A tryptophan sat at one end of the site on our target, the flagellar protein FliJ from Hylemonella gracilis. From there, a helical surface ran past aromatic and charged side chains to a patch of glutamines and aliphatic residues.

The target sequence: MTQALRSLQLAIEMATRARDEADQALQHALRVLQNAQAQMAQLAGYADETDLRWTTANASALNGELMMHHRNFMGRLREAIQMQEGVLRNLERQAETARQRRVQREIKLKSFEQLLEKRLRERAVLAARREQKQMDEFAGQMHARQALARRMREESTGESR

The starting design, a minibinder of 63 residues: MKIVEILKLLIKEWKMLIRIAKNDIKIVGDSDEAKEPKKLEKIWGKELEEVEEELRREKKEDD

Backbone model:
């Protein structure tokens, strides 16, 4: 068991959790942005509908109080649009920041995974070389034992020699 | 279009703006960014109350 491989495996586990966390943050930021974009579209559509309604009605025939309410509302609608534009810019920045962080976490995870694969390949090559050397040494020892056993049998049957 | 109908339409319009401000407060949470939508919610709430009072007056006059 190697401590360096175990430490690398733990780093991969931590980097995976960090990548997943960044992905969840990005998906959340995108959902919030999409909801705000839909709200802006509703606001803009309502502005067009309201303006058309008052333009086609003879509003001057109603009374000045009602026209003042409409004019006041259009001013507030403009404020709402300005506020929403600011919110959208902020949410777009947050989504882009989250996207960049996810990319950074993915790159870090990939680098650890590549290092682990490299370390495992190196160990496999070394283990294969050691195994081959041991098999060559074992074969040589067996041949030496067989040769010794033949000599011992020849010596016990006599020196004709 | 009758005055009562127009006042009802204005009430719907103000409620929409108030809903948008409330949603923005929810989005930004309890932060300095919530100051503007909280301020606008209060201002728009007063506008809504004024229109609602006018509607009540018009309904009483119409029986």
């Amino acid at each position: 068991m190697t401590q360096a491989l175990r430490s690398l495996q733990l780093a991969i586990e931590m980097a995976t959790r960090a990548r997943d966390e960044a992905d969840q943050a990005l998906q959340h930021a995108l959902r919030v942005l999409q909801n705000a974009q839909a709200q802006m579209a509703q606001l803009a559509g309502y502005a067009d509908e309201t303006d058309l309604r008052w333009t086609t009605a003879n509003a001057s025939a109603l009374n000045g109080e009602l026209m003042m309410h409409h004019r006041n509302f259009m001013g507030r609608l403009r404020e709402a649009i300005q506020m929403q534009e600011g919110v959208l810019r902020n949410l777009e920045r947050q989504a882009e920041t989250a996207r960049q962080r996810r990319v950074q976490r993915e790159i870090k995870l990939k680098s650890f995974e590549q290092l682990l694969e490299k370390r495992l390949r190196e160990r496999a090559v070394l283990a294969a070389r050691r195994e081959q050397k041991q098999m060559d040494e074992f074969a040589g020892q067996m041949h030496a034992r067989q040769a010794l056993a033949r000599r011992m049998r020849e010596e016990s049957t006599g020196e004709s020699r | 279009m009758k005055i009562v109908e127009i006042l009802k339409l204005l009430i719907k319009e103000w409620k929409m703006l108030i809903r948008i401000a409330k949603n923005d407060i929810k989005i930004v949470g309890d932060s300095d960014e919530a100051k503007e939508p909280k301020k606008l919610e209060k201002i728009w709430g007063k506008e809504l109350e004024e229109v609602e009072e006018e509607l009540r007056r018009e309904k009483k006059e119409d029986d």

The binder laid two helices against this surface. Each variant made one swap in the running best and was compared with it. All structures and binding changes came from computational prediction, with nothing measured at the bench.

## Variant 1: position 17

The first swap was leucine 17 to alanine. In the binder's first helix, Leu17 rested against the target's Phe73, Arg76 and Leu77. The swap was predicted to impair binding and was dropped. No reliable pose emerged, but alanine was probably too short to fill that space.

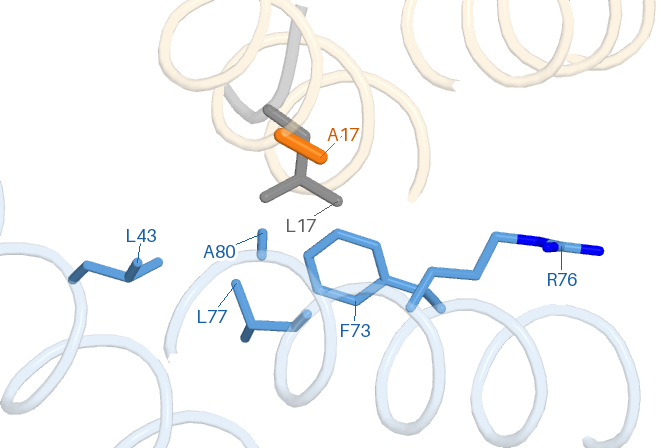
Leucine 17 to alanine near the target's Phe73, Arg76 and Leu77, with the old side chain gray, the new one orange and target residues blue. In every panel, a dashed line is a polar contact in that particular model; only those that persist from model to model count as bonds in the text.

## Variant 2: position 10

Next came leucine 10 to serine, where the binder's leucine lay against the target's His69. Predicted binding was essentially unchanged, and leucine stayed. Serine only grazed the histidine, suggesting that this contact contributed little.

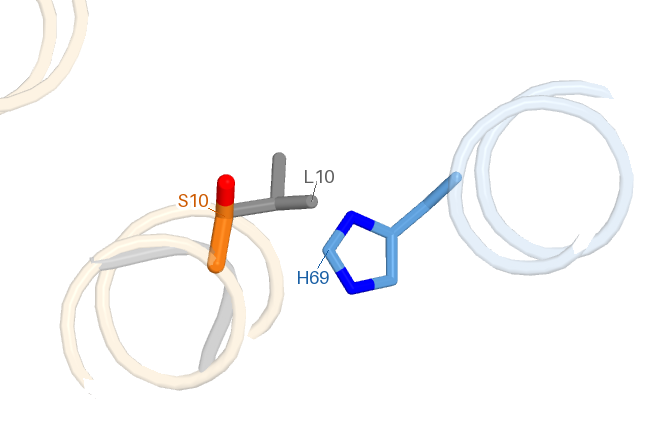
Leucine 10 to serine beside the target's His69, with the old binder superimposed on the new pose.

## Variant 3: position 57

Arginine 57 to glutamate reversed a charge in the binder's second helix, at a residue with no lasting target contact. This made little difference to predicted binding and was not kept. Glutamate found no partner either, which probably explained the indifference, although the binder's Leu10 now reached the target's Trp54.

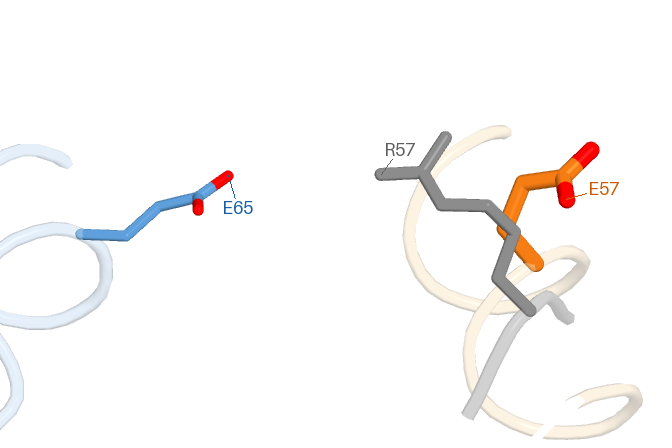
Arginine 57 to glutamate, shown with the target's Glu65.

## Variant 4: position 24

Aspartate 24 to tyrosine replaced a first-helix residue that touched the target's Val87. The variant was predicted to impair binding, so aspartate remained. With no dependable pose to inspect, we could only suspect that the ring was too bulky.

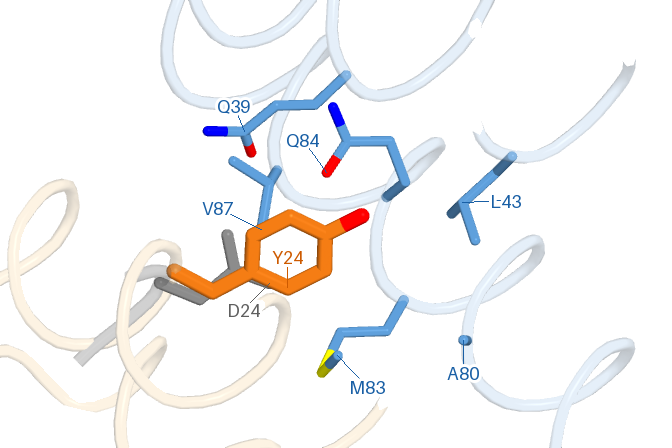
Aspartate 24 to tyrosine among the target's Gln39, Met83, Gln84 and Val87.

## Variant 5: position 47

In the binder's second helix, we come to glutamate 47 to asparagine. Glu47 made a hydrogen bond to the target's Asn72 and a salt bridge with its Arg76. The swap was predicted to impair binding and was discarded. The pose was uncertain, but a shorter, neutral side chain could not have preserved the salt bridge, a plausible cause.

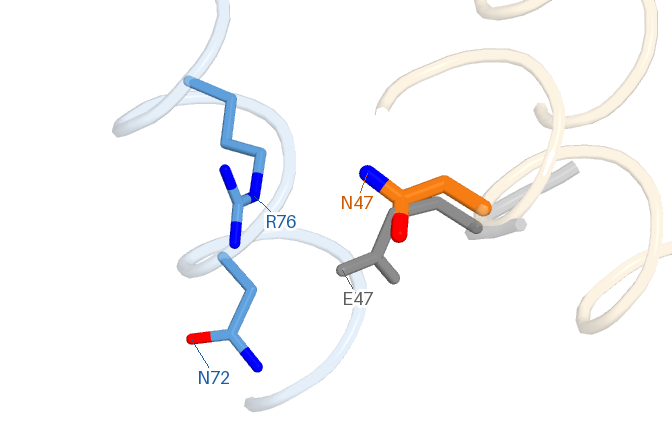
Glutamate 47 to asparagine opposite the target's Asn72 and Arg76.

## Variant 6: position 24

Aspartate 24 to asparagine revisited the binder residue lying against the target's Val87. It was predicted to improve binding and became the running best. Asn24 kept that contact and formed hydrogen bonds to the target's Gln39 and Gln84. An amide can donate as well as accept hydrogen bonds, and probably suited this uncharged patch better than a carboxylate or a large ring. Elsewhere, the binder's Glu13 traded a hydrogen bond to the target's Tyr46 for a salt bridge with Arg53.

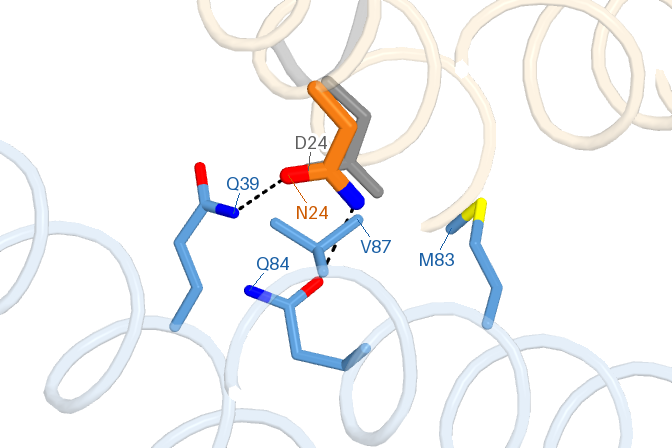
Aspartate 24 to asparagine with the target's Gln39, Gln84 and Val87.

## Variant 7: position 10

Leucine 10 to phenylalanine enlarged a binder residue that now touched the target's Trp54 and His69. Predicted binding held about level, and leucine was retained. The ring met His69 and His70 but left Trp54. Taken with serine, this suggested a tolerant position.

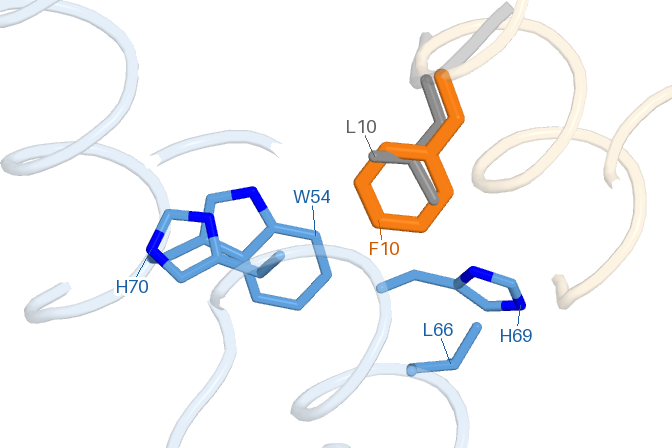
Leucine 10 to phenylalanine near the target's Trp54, His69 and His70.

## Variant 8: position 23

Asparagine 23 to alanine changed a first-helix residue that was hydrogen-bonded to the target's Gln39. This was predicted to impair binding, and the running best stood. No trustworthy pose resulted, though alanine's inability to make that bond offered a likely explanation.

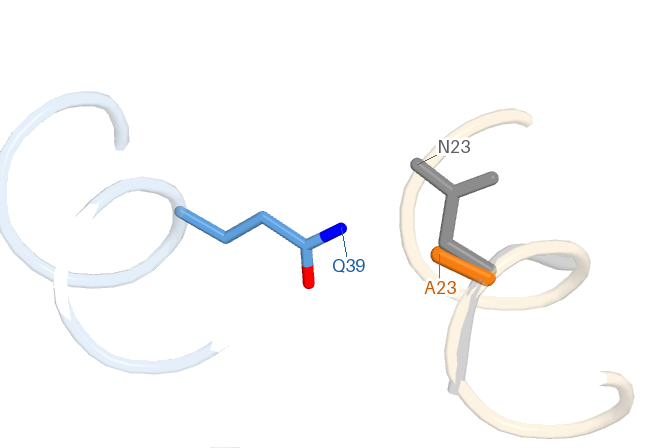
Asparagine 23 to alanine beside the target's Gln39.

## Variant 9: position 14

With tryptophan 14 to tyrosine, the swap fell on a first-helix ring lying against the target's Phe73 and Arg76. It was predicted to improve binding greatly and was carried forward. Tyrosine kept the same partners, while the binder's Leu10 gained contact with Phe73. Perhaps the smaller ring let the helix settle better, but the contacts hardly explained so large an effect.

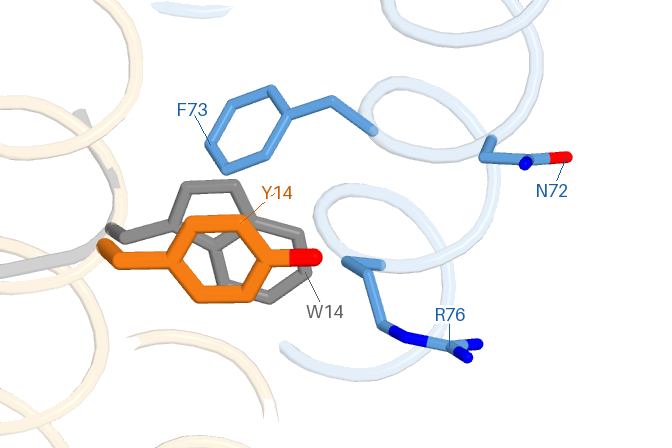
Tryptophan 14 to tyrosine against the target's Phe73 and Arg76.

## Variant 10: position 13

Glutamate 13 to glutamine neutralized a binder residue that, in the current model, touched the target's Tyr46 and Phe73, hydrogen-bonded to Tyr46 and paired with Arg53. Binding was predicted to stay much the same, so glutamate remained. Glutamine kept everything except the salt bridge, suggesting that shape and hydrogen bonding mattered more than charge at this stage.

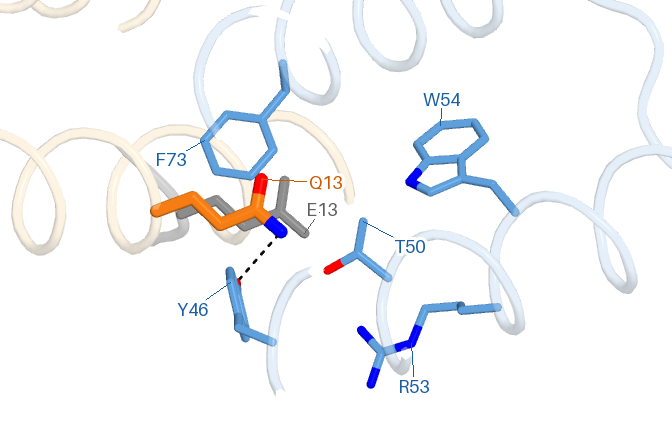
Glutamate 13 to glutamine among the target's Tyr46, Arg53 and Phe73.

## Variant 11: position 43

Isoleucine 43 to lysine altered a second-helix residue that had no consistent contact with the target. The swap was predicted to improve binding and joined the running best. Lys43 formed a salt bridge with the target's Glu79, the likely source of the gain. Meanwhile, the binder's Glu13 switched its salt bridge from the target's Arg53 to Arg76, and the binder's Tyr14 left Phe73 and hydrogen-bonded to Arg76.

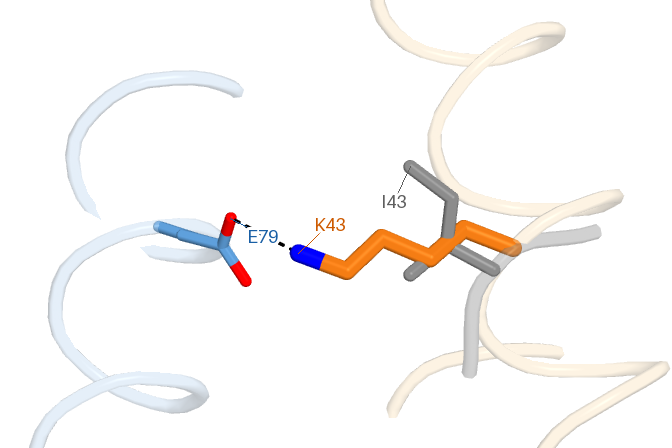
Isoleucine 43 to lysine opposite the target's Glu79.

## Variant 12: position 36

Glutamate 36 to lysine reversed a second-helix charge that leaned on the target's Met83. This was predicted to improve binding, giving a new running best. Lysine still lay against Met83 and made no salt bridge, so its contacts left the gain unexplained. A positive charge may have been more welcome near the target's Glu79. Farther away, the binder's Met1 reached the target's Trp54.

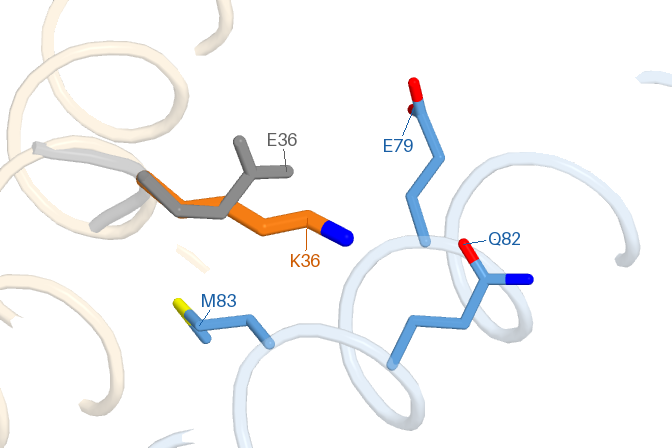
Glutamate 36 to lysine near the target's Glu79, Gln82 and Met83.

## Variant 13: position 23

Asparagine 23 to isoleucine returned to the binder amide that touched and hydrogen-bonded to the target's Gln39. It was predicted to impair binding severely and was rejected. Isoleucine scarcely reached Gln39, and the binder's Met1 and Ile6 lost the target's Trp54. As with alanine, the missing polar group was the probable cause.

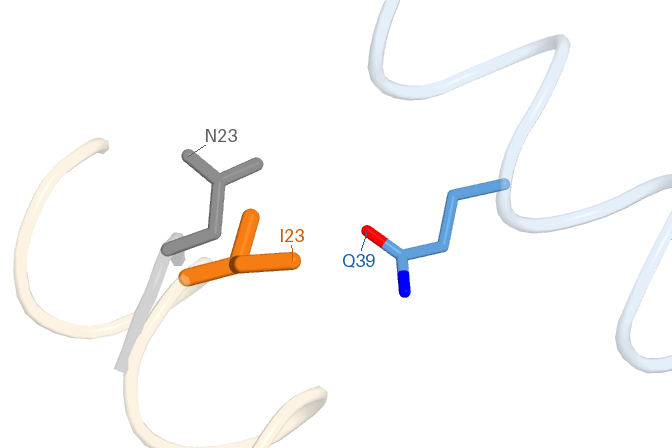
Asparagine 23 to isoleucine beside the target's Gln39.

## Variant 14: position 9

Leucine 9 to phenylalanine replaced a first-helix residue resting on the target's Arg53 and Phe73. The variant was predicted to impair binding, and leucine stayed. The ring added contacts with the target's Tyr46 and Thr50, yet the binder's Met1 and Ile6 left Trp54, and its Asn23 lost the hydrogen bond to Gln39. The extra bulk may have shifted the helix.

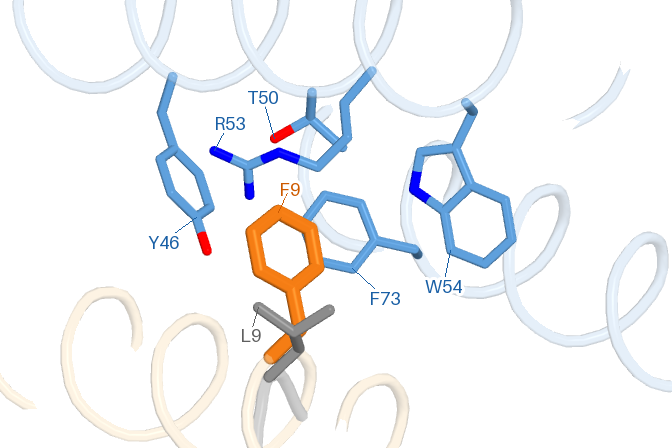
Leucine 9 to phenylalanine among the target's Tyr46, Thr50, Arg53 and Phe73.

## Variant 15: position 20

Isoleucine 20 to tyrosine changed a first-helix residue nestled against the target's Gln39 and Leu43. The swap was predicted to impair binding sharply and was not kept. Tyrosine still touched Leu43 and hydrogen-bonded to the target's Gln42, but left Gln39, while the binder's Leu9 lost Arg53 and Phe73. The ring probably fitted poorly in a space suited to a compact side chain.

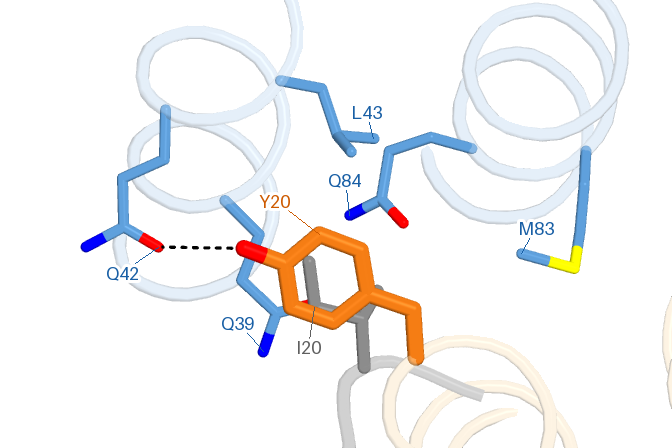
Isoleucine 20 to tyrosine near the target's Gln39, Gln42 and Leu43.

## Variant 16: position 13

Then came glutamate 13 to histidine. By now the binder's Glu13 touched the target's Tyr46, Phe73, Arg76 and Leu77, with a salt bridge to Arg76. Histidine was predicted to impair binding, so glutamate was retained. The ring hydrogen-bonded to Tyr46 and kept Phe73, but lost Arg76 and Leu77. Since glutamine had been tolerated, albeit in an earlier design, shape may have mattered as much as charge.

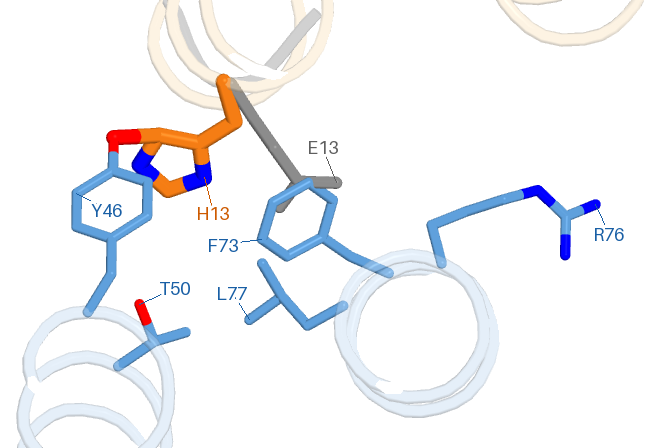
Glutamate 13 to histidine among the target's Tyr46, Phe73, Arg76 and Leu77.

## Variant 17: position 23

Asparagine 23 to leucine put a similarly sized, nonpolar side chain in place of the binder amide bonded to the target's Gln39. This was predicted to impair binding heavily and was dropped. No convincing pose emerged, but alongside alanine and isoleucine, the result pointed to a need for the hydrogen bond.

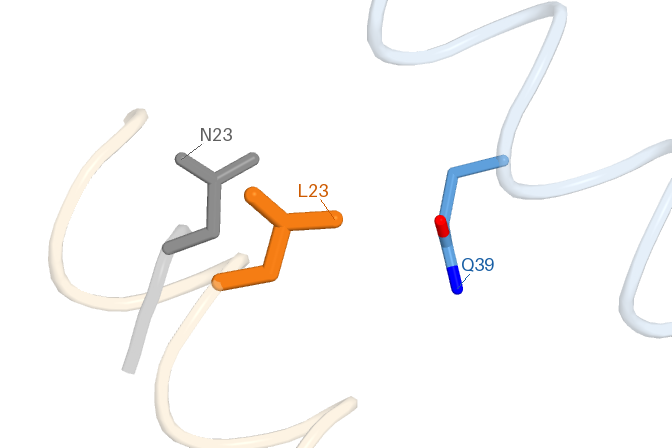
Asparagine 23 to leucine beside the target's Gln39.

## What the target asked of a binder

The overall best was variant 12, which carried aspartate 24 to asparagine, tryptophan 14 to tyrosine, isoleucine 43 to lysine and glutamate 36 to lysine. It was predicted to improve binding greatly over the start, and its interface was modelled with confidence.

The final sequence: MKIVEILKLLIKEYKMLIRIAKNNIKIVGDSDEAKKPKKLEKKWGKELEEVEEELRREKKEDD

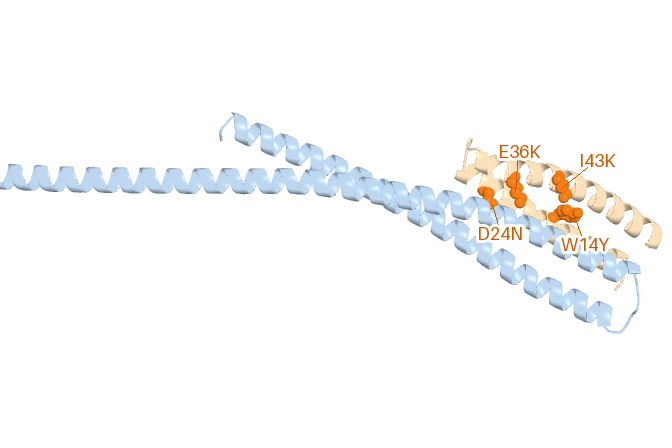
The final complex, with the target pale blue, the binder pale orange and the side chains that differ from the start as orange spheres.

On the binder's first helix, the predictions favored amides at positions 23 and 24, hydrogen-bonding to the target's Gln39 and, from position 24, to Gln84. They favored aliphatic side chains at binder positions 9, 17 and 20, facing the target's Phe73, Arg76 and Leu43 respectively. Beside the target's Arg76, tyrosine was preferred to tryptophan at binder position 14, and position 13 suited a flexible polar residue such as glutamate.

On the second helix, they favored lysines at binder positions 36 and 43, near the target's Met83 and Glu79, and glutamate over asparagine at 47, though its early salt bridge was absent from the final model. The binder's Pro37, Leu40 and Trp44 also covered Met83 but were never varied. Binder positions 10 and 57 tolerated the swaps tried.

The predictions argued against trimming binder position 17 to alanine, making position 23 nonpolar, or placing the rings tried at 9, 13, 20 and 24, even where a ring found new contacts of its own.